# Reading a nanobody interface, one substitution at a time

The target is a bacterial protein annotated as a putative toxin component of the PIN family, from a toxin-antitoxin system; the sequence may be a single domain of it.

Target sequence: MLKVVLDTNIIVSAVAFGRLPANILERAVEGEFINVTSDFILQEVETVLVKKFRWSIQDAQDVITLLLGFSELVKPQVQIVALDYPPDNHILECAIAGKADLIVTGDKKHLLPLKQYEGIRILSVGAFLDWINTVR

The binder is a nanobody of 120 residues, numbered here straight along the chain rather than by an antibody scheme.

Starting binder sequence: QVQLQESGGGLVQPGGSLRLSCAASGSIARIFWMGWYRQAPGKQREQVATINRHGDTDYADSVKGRFTISRDNAKNTVYLQMNSLKPEDTAVYYCNALLIDSGRLPVVSWGQGTQVTVSS

The predicted pose of the binder on its target:
Amino acid sequence: MLKVVLDTNIIVSAVAFGRLPANILERAVEGEFINVTSDFILQEVETVLVKKFRWSIQDAQDVITLLLGFSELVKPQVQIVALDYPPDNHILECAIAGKADLIVTGDKKHLLPLKQYEGIRILSVGAFLDWINTVR
Amino acid sequence: QVQLQESGGGLVQPGGSLRLSCAASGSIARIFWMGWYRQAPGKQREQVATINRHGDTDYADSVKGRFTISRDNAKNTVYLQMNSLKPEDTAVYYCNALLIDSGRLPVVSWGQGTQVTVSS
């Protein structure tokens, strides 16, 4: 079963706007891949929904409950200092701790330019959706 | 167990209008979004429109300006108003939802589909 880390903005975009195929999360719930996540990512999702999008705390916590219901939660034990932007290092930490196959991100500045990290491929949303739609 | 019931499909002439409805029922704790997909014969299923519980909407480029999604949260129901229909809109339309059921389990539920045919 394919293991994928979705960065914070992918999750927020899916739940806040329905933009991009919101079906990334639908496909994870349906078992097409395993979503691997961490407390850092979950806290970032909650913070963005509450502070940037002004959702109630309860509505943001409902999203966290949803994510925990279908995701593999990992507890990174190793600090990674590969990028100049610490939050993106936490995405790498999650992927390593979960033995993820892929990271899906919209971060063109730090994560996408790596193309891979320690055998873990880093894909845009469009590239991931093209790939999963082809493989089915 | 969750059920989605579509209605409102049918045969219509080009330029006409239809309104689809989809009601969600069963053991539901929270719906995060509902939406519509469509599938024409021999083609891949495509997302048409979505609406989340906050009223945010998204549309496929092919239907923007012609289709409007709306919801009635009290009834767990979504509607798709389809105006200026074209022959290429001919498809089976499926309602779906992402939700948590009463047992706190994530669920993607699909309706059985309703046929929309646009033909002279």
């Amino acid at each position: 079963m394919l293991k994928v880390v979705l960065d914070t903005n992918i999750i927020v975009s899916a739940v806040a706007f329905g933009r991009l195929p919101a079906n990334i999360l639908e496909r994870a719930v349906e078992g097409e891949f395993i979503n691997v996540t961490s407390d850092f990512i979950l806290q970032e999702v909650e913070t963005v929904l509450v502070k940037k999008f002004r959702w109630s705390i309860q509505d943001a916590q409902d999203v966290i409950t949803l994510l925990l219901g279908f995701s593999e939660l990992v507890k990174p034990q190793v600090q990674i200092v590969a990028l100049d932007y610490p939050p993106d290092n936490h995405i790498l930490e999650c992927a390593i701790a979960g033995k993820a196959d892929l990271i899906v991100t919209g971060d063109k500045k730090h994560l996408l330019p790596l193309k891979q990290y320690e055998g873990i491929r880093i894909l845009s949303v469009g590239a991931f959706l093209d790939w999963i739609n082809t493989v089915r | 167990q969750v059920q989605l019931q579509e209605s409102g499909g049918g045969l219509v002439q080009p330029g006409g209008s239809l309104r689809l409805s989809c009601a969600a029922s069963g053991s539901i704790a929270r719906i995060f979004w509902m939406g519509w997909y469509r599938q024409a014969p021999g083609k891949q299923r495509e997302q048409v429109a979505t609406i989340n519980r906050h009223g945010d909407t998204d549309y496929a480029d092919s239907v923007k300006g012609r289709f409007t999604i709306s919801r009635d949260n009290a009834k767990n129901t979504v509607y798709l108003q389809m105006n200026s229909l074209k022959p290429e809109d001919t498809a089976v339309y499926y309602c779906n939802a992402l939700l948590i059921d009463s047992g706190r389990l994530p669920v993607v539920s699909w309706g059985q589909g309703t046929q929309v045919t646009v033909s002279s």

The nanobody sits on a mostly helical surface with two characters. One part is greasy, built from target residues such as Val15, Ala22, Leu25, Val29, Leu66 and Phe70. The other is charged: Glu26, Glu30, Asp59 and Asp62 are acidic, while Arg19 offers a lone positive charge near the edge. The binder's three loops (CDR1, CDR2 and CDR3) share the work. In CDR1, Arg30 pairs with Asp62 and Trp33 covers Ala22 and its neighbors. In CDR2, Asn52 hydrogen-bonds to the target's backbone and Arg53 faces Asp59 and Asp62. In CDR3, Leu98, Ile100, Pro106 and Val108 lie over the greasy ground.

All of this is computed, not measured: the structures are models, and each effect comes from comparing how a structure prediction model scores the interfaces. Each candidate below is compared with the parent sequence, meaning the best design so far.

1. The first candidate carries two substitutions in CDR3, arginine 104 to lysine and valine 108 to alanine. In the parent sequence, Arg104 only grazes the target's Thr65, while Val108 nestles against Glu26, Val29 and Glu30. Does the double variant bind the target more tightly than the parent does? No, far less tightly, according to the prediction. The model no longer settles on a placement for the binder, so there are no new contacts to read. Lysine keeps the positive charge and alanine gives up greasy bulk, so lost packing at 108 is a plausible reason, but the pair can't be separated. The parent stays as it was.

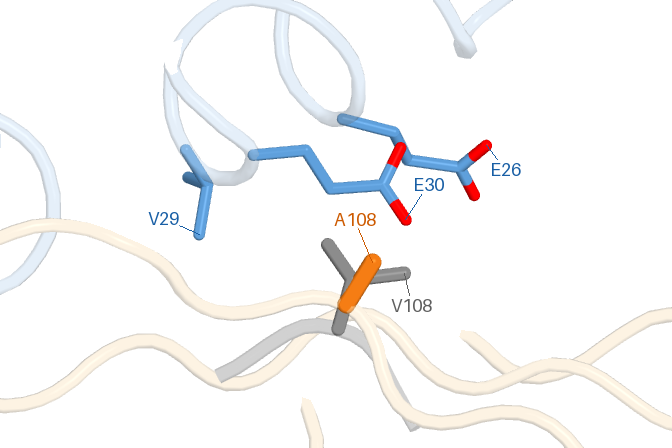
Valine 108 to alanine beside the target's Glu26, Val29 and Glu30, with the old side chain in gray, the new one in orange and the target's residues in blue, the variant being laid onto the parent's pose. Dashes in these pictures mark polar contacts in a single prediction; a bond that most other predictions lack is treated as absent in the text.

2. Next comes aspartate 58 to proline, in CDR2. Asp58 lies against the target's Arg19, an acidic side chain beside a basic one. Would this substitution strengthen how the binder grips the target? No, the grip is predicted to weaken greatly. Again the model finds no placement it trusts. Proline can't offer a negative charge to Arg19, and it also stiffens the chain, so either change could be to blame. The parent is unchanged.

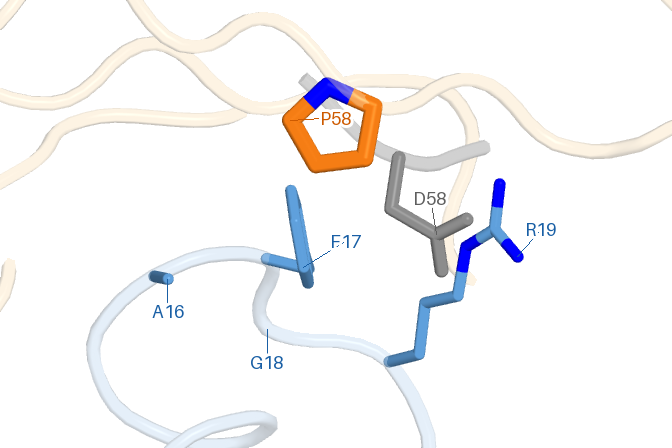
Aspartate 58 to proline, with the target's Ala16, Phe17, Gly18 and Arg19.

3. The third candidate pairs aspartate 56 to serine, in CDR2, with valine 108 to asparagine, in CDR3. Asp56 makes only slight contact with the target's Ala16 and Phe17; Val108 has the same packing against Glu26, Val29 and Glu30 as before. The verdict on the pair? Detrimental, and heavily so, by the model's estimate. The predicted complex loses its definition here too. Asparagine is close to valine in size but polar, which may suit a spot beside Val29 poorly. Since Asp56 changes at the same time, that remains a suspicion, and the parent carries on.

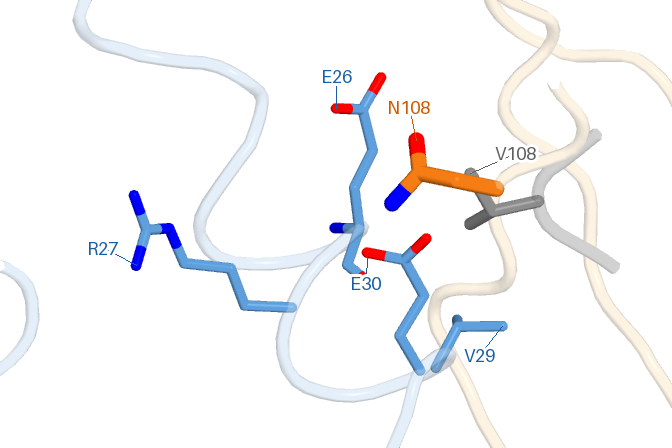
Valine 108 to asparagine, laid onto the parent's pose, with the target's Glu26, Arg27, Val29 and Glu30.

4. Now a single substitution in CDR1, tryptophan 33 to tyrosine. Trp33 spreads over the target's Val15, Ala22, Leu25 and Glu26, and hydrogen-bonds to Glu26. What's the effect on binding to the target? Positive, the model predicts, by a clear margin. Tyr33 touches less, keeping Ala22 and Glu26 along with the hydrogen bond to Glu26. Elsewhere, the binder's Gln47 gains a hydrogen bond to the backbone of Arg19, while Leu98 lets go of Val29. Perhaps a smaller aromatic ring with a polar hydroxyl suits this half-greasy, half-acidic spot better than a bulkier one. This candidate becomes the new parent.

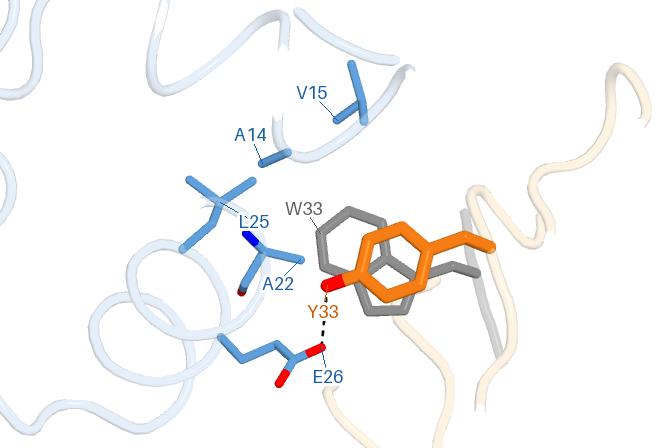
Tryptophan 33 to tyrosine, with the target's Ala14, Val15, Ala22, Leu25 and Glu26.

5. Two CDR2 substitutions arrive together on that new parent: histidine 54 to glutamine and aspartate 56 to valine. His54 packs on the target's Trp55 and Asp59 and hydrogen-bonds to Asp59, while Asp56 just brushes Ala16. What would you expect if both were applied to the binder and then tested against the target? Expect stronger binding, probably; the predicted gain is plain. Gln54 keeps its place on Trp55 and its hydrogen bond to Asp59, and Val56 lightly touches Ala16 and Phe17. The binder's Thr50 loses a hydrogen bond to the backbone of Phe17. Swapping a charged side chain for a greasy one near Ala16 and Phe17 may help, though the pair was not split. Both substitutions are carried forward.

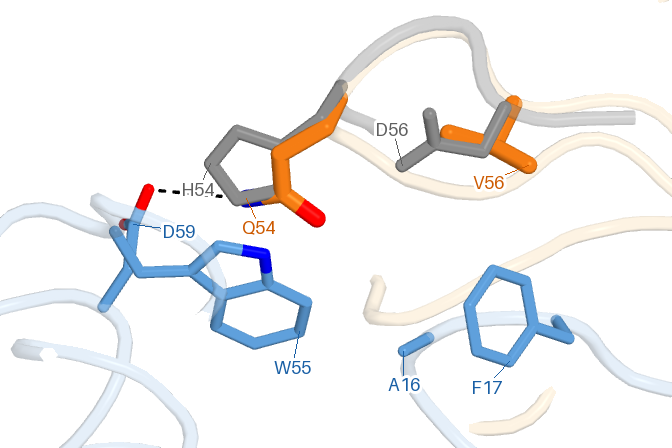
Histidine 54 to glutamine and aspartate 56 to valine, with the target's Ala16, Phe17, Trp55 and Asp59.

6. In CDR3, isoleucine 100 to leucine is about as gentle as a substitution gets: same atoms, different branching. Ile100 packs on the target's Thr65 and Leu66. Does the leucine variant bind the target more tightly than the parent does? Yes, more tightly, in the model's prediction. Leu100 packs on the same two residues, and no other contact is seen to change. The contact pattern therefore doesn't explain the gain; a slightly better fit of the same greasy bulk is only a guess. Leucine 100 joins the parent.

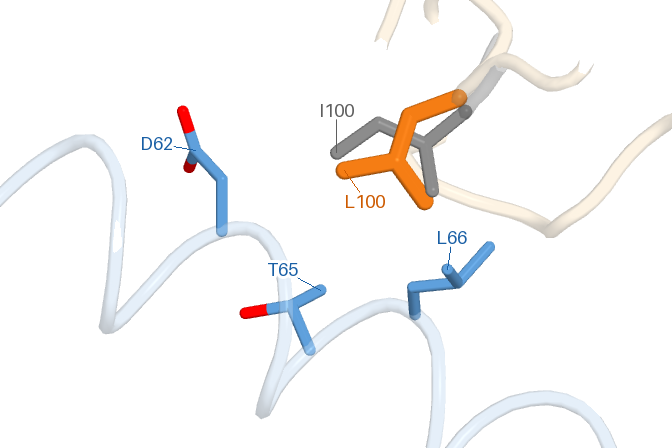
Isoleucine 100 to leucine, with the target's Asp62, Thr65 and Leu66.

7. Position 58 returns, this time as aspartate 58 to methionine. In the current parent, Asp58 both packs on the target's Arg19 and forms a salt bridge with it. Would methionine strengthen the binder's hold? No, it is predicted to weaken it severely. Met58 still rests against Arg19, but the salt bridge is gone, and the binder's Arg104 also loses its packing on Thr65. Methionine is flexible and greasy but uncharged, so the missing negative charge is the likeliest reason. The parent keeps its aspartate.

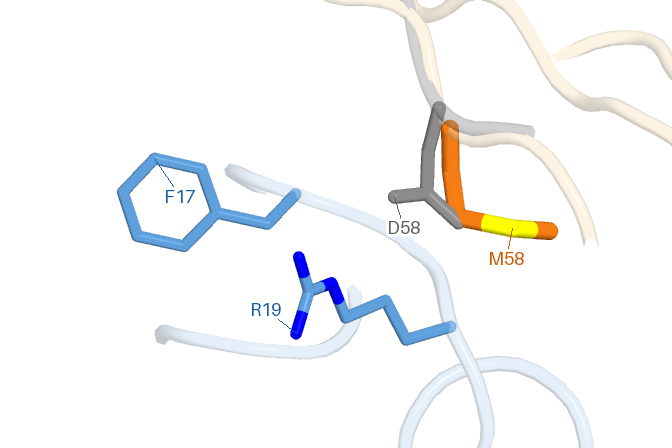
Aspartate 58 to methionine, with the target's Phe17 and Arg19.

8. Leucine 100 to glutamine tests a polar side chain of similar length in CDR3. Leu100 covers the target's Thr65 and Leu66. The verdict? Detrimental, the model predicts, to a moderate degree. Gln100 holds on to Leu66 but not Thr65. The surroundings shift as well: the binder's Arg53 gains a salt bridge with Asp62 and Pro106 reaches Leu66, while Arg104 gives up both its salt bridge with Asp62 and its packing on Thr65. A polar amide is probably a poorer partner for Leu66 than a greasy side chain. The parent stands.

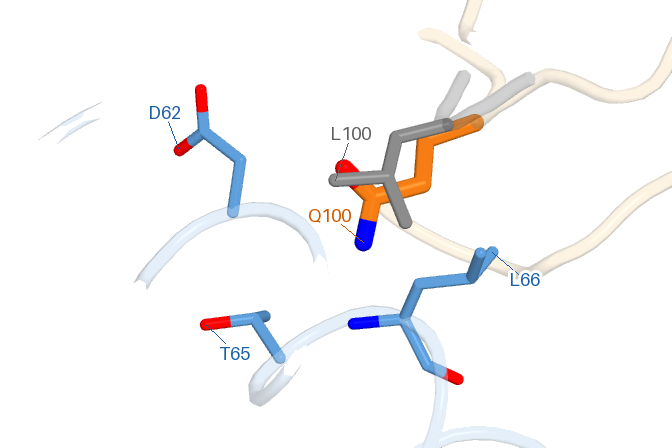
Leucine 100 to glutamine, with the target's Asp62, Thr65 and Leu66.

9. Two CDR1 substitutions come as a pair: arginine 30 to glutamate and phenylalanine 32 to tyrosine. Arg30 packs on the target's Asp62 and forms a salt bridge with it; Phe32 packs on Asp62, Val63 and Leu66. What's the effect on binding? Negative, and strongly so in the prediction. The binder is modelled in a different pose, where Glu30 has no lasting contact and Tyr32 moves to Trp55 and Asp59, with hydrogen bonds to Asp59 and to the backbone of Ser56. Glutamate places a negative charge where the parent met Asp62 with a positive one, so repulsion may have driven the shift. Tyrosine's share can't be told apart, and neither substitution is kept.

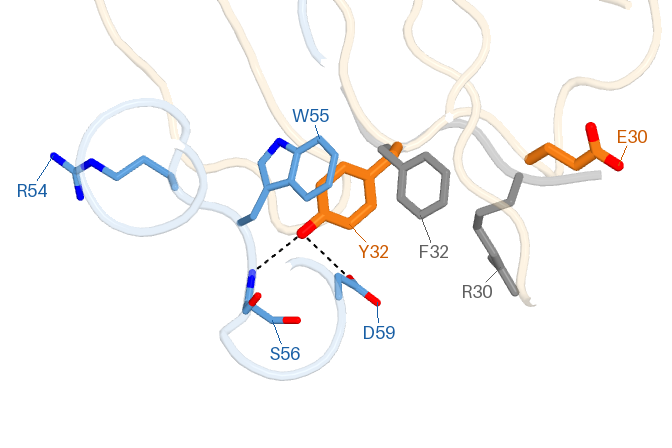
Phenylalanine 32 to tyrosine and arginine 30 to glutamate, with the old binder laid onto the new pose and the target's Arg54, Trp55, Ser56 and Asp59 shown.

10. Back at position 33, the substitution is tyrosine 33 to lysine. Tyr33 packs on the target's Ala22 and Glu26, and hydrogen-bonds to Glu26 and to the backbone of Ala22. Lysine could in principle pair its charge with Glu26. What would you expect if it were applied to the binder and tested against the target? Expect much weaker binding, likely. The model can't place this variant with any assurance, so no replacement contacts can be described. An opposite charge near Glu26 apparently doesn't make up for the lost aromatic ring. Tyrosine stays in the parent.

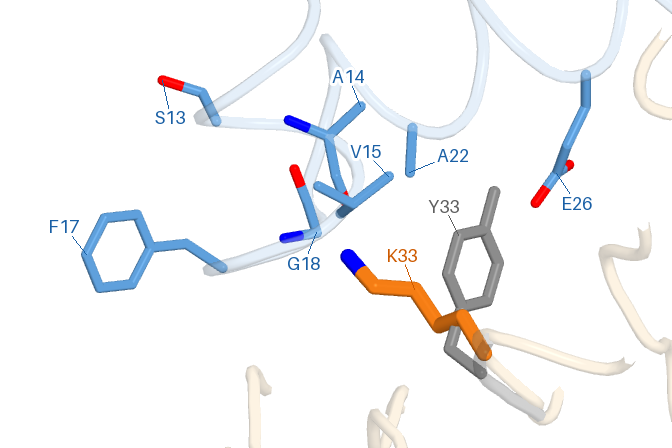
Tyrosine 33 to lysine, laid onto the parent's pose, with the target's Ser13, Ala14, Val15, Phe17, Gly18, Ala22 and Glu26.

11. Leucine 100 to proline keeps a nonpolar side chain but changes its shape and stiffens the loop. The leucine being replaced packs on the target's Thr65 and Leu66. Does the proline variant bind the target more tightly than the parent does? No, far less tightly, by prediction. Pro100 makes no dependable contact of its own. Arg53 gains a salt bridge with Asp62 and Pro106 touches Leu66, yet Arg104 loses its contacts with Asp62 and Thr65, and Arg30 no longer packs on Asp62. Being nonpolar is evidently not enough; proline's short, rigid ring probably can't reach as leucine does. The parent is retained.

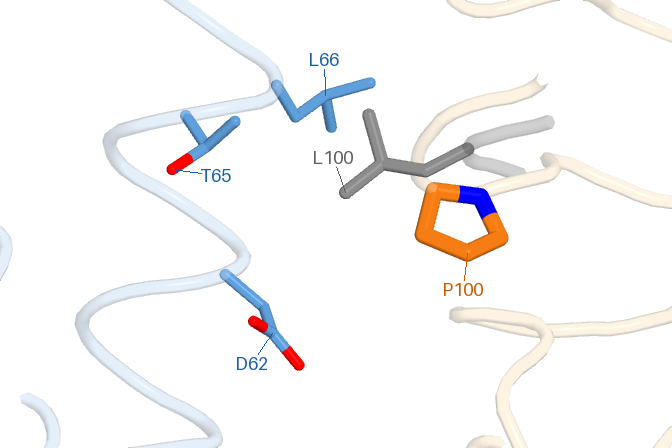
Leucine 100 to proline, with the target's Asp62, Thr65 and Leu66.

12. The CDR2 pair changes again, now glutamine 54 to valine and valine 56 to isoleucine. Gln54 packs on the target's Trp55 and hydrogen-bonds to Asp59; Val56 has light contact with Ala16 and Phe17. Would the two together strengthen the binder's grip? No, they are predicted to weaken it, though not drastically. Ile56 does pack on Phe17, and Leu100 picks up Asp62, but Val54 has no steady contact and Gln47 no longer packs on Arg19. Valine can't hydrogen-bond through its side chain, so the lost link to Asp59 is a reasonable suspect, with the caveat that both positions changed. The parent holds.

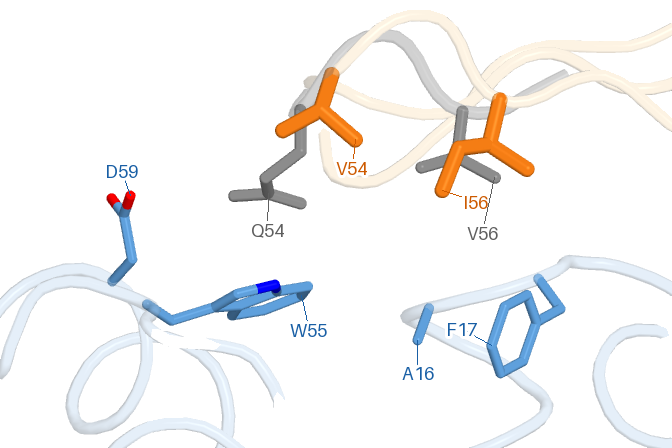
Valine 56 to isoleucine and glutamine 54 to valine, with the target's Ala16, Phe17, Trp55 and Asp59.

13. Leucine 100 to glutamate puts a negative charge in CDR3, where the parent's leucine packs on the target's Thr65 and Leu66. The verdict on this one? Detrimental, with a large predicted loss. Glu100 only skims Asp62, Thr65 and Leu66. Pro106 gains Leu66, but Tyr37 loses its hydrogen bond to Glu26, Gln47 its hydrogen bond to the backbone of Arg19, and Arg104 its packing on Thr65. A negative side chain beside the target's Asp62 and greasy Leu66 is likely unwelcome on both counts. Leucine remains.

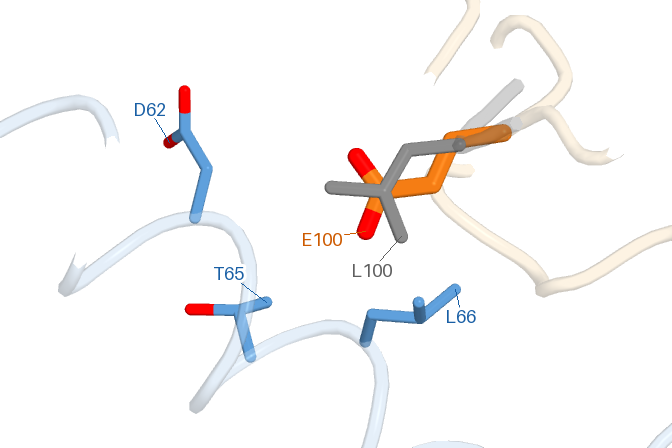
Leucine 100 to glutamate, with the target's Asp62, Thr65 and Leu66.

14. Asparagine 52 to glycine removes a whole side chain from CDR2. Asn52 uses that side chain to hydrogen-bond to the backbone of the target's Val15 and Ala16. What's the effect on binding? Negative, the model predicts, to a moderate degree. Gly52 has no steady contact. Small gains appear nearby: Gln44 packs on Asn133, Val56 packs on Phe17, and Thr50 hydrogen-bonds to the backbone of Phe17. They don't seem to offset the loss of asparagine's polar side chain. The parent keeps Asn52.

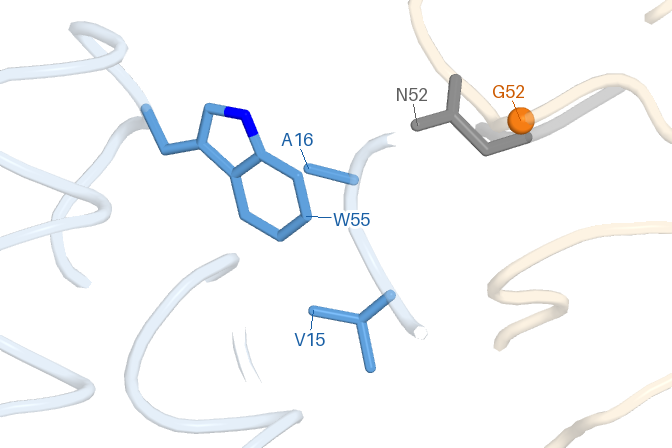
Asparagine 52 to glycine, with the target's Val15, Ala16 and Trp55.

15. The last candidate is tyrosine 59 to lysine, at the end of CDR2. Tyr59 has only a glancing contact with the target's Arg19. What would you expect if the substitution were applied to the binder and then tested against the target? Expect roughly unchanged binding, the model suggests. Lys59 touches Arg19 just as lightly. A side chain this marginal probably has little influence, even when its replacement shares Arg19's positive charge. The parent goes on unaltered.

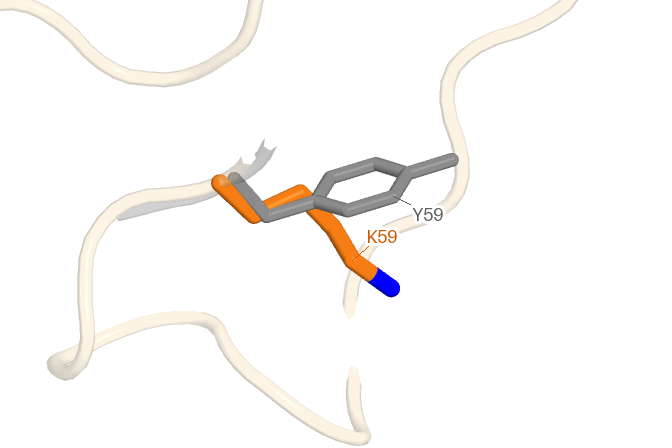
Tyrosine 59 to lysine, a position with no target residue close enough to be drawn.

The best design overall is therefore the parent left standing after the leucine 100 substitution. It differs from the start by tyrosine 33, glutamine 54, valine 56 and leucine 100, and is predicted to bind far better than the starting sequence.

Final binder sequence: QVQLQESGGGLVQPGGSLRLSCAASGSIARIFYMGWYRQAPGKQREQVATINRQGVTDYADSVKGRFTISRDNAKNTVYLQMNSLKPEDTAVYYCNALLLDSGRLPVVSWGQGTQVTVSS

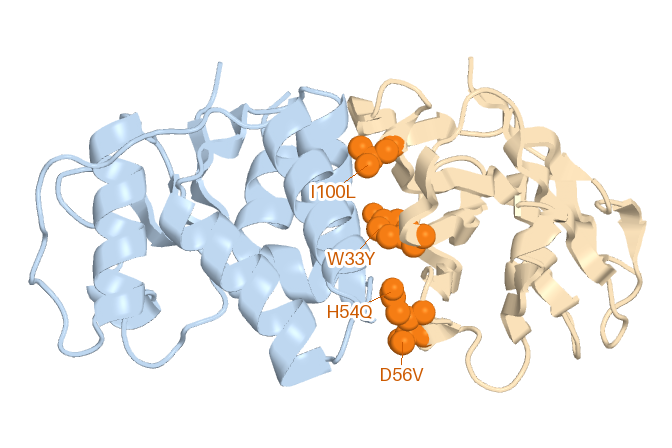
The whole final complex, with the target in pale blue, the binder in pale orange and the side chains that differ from the start as orange spheres.

What does this target want from a binder? The predictions favor greasy packing framed by well-placed polar and charged partners. Position 100 gives the clearest lesson: it faces Thr65 and Leu66 and favors leucine, with isoleucine behind it, glutamine worse than leucine, and proline or glutamate much worse. Position 33, beside Ala22 and Glu26, favors an aromatic side chain that can also hydrogen-bond. Tyrosine does better than tryptophan there, and lysine fails despite its opposite charge to Glu26.

Position 58 favors aspartate against Arg19, since neither proline nor methionine replaces it. Position 52 favors asparagine, whose side chain reaches the target's backbone. Other lessons are softer because substitutions came in pairs. Glutamine 54 with valine 56 is the favored combination near Trp55, Asp59, Ala16 and Phe17. Keeping valine at 108, and arginine 30 with phenylalanine 32 near Asp62, looks prudent. Position 59 seems free to vary, at least to lysine.

What to avoid follows from the same chemistry: negative charge near Asp62, polar or rigid replacements at position 100, and the loss of the negative charge facing Arg19. Contact counting alone is a poor guide, since tyrosine 33 touches less than tryptophan yet is predicted to do better. Whether any of these designs truly binds is still unknown.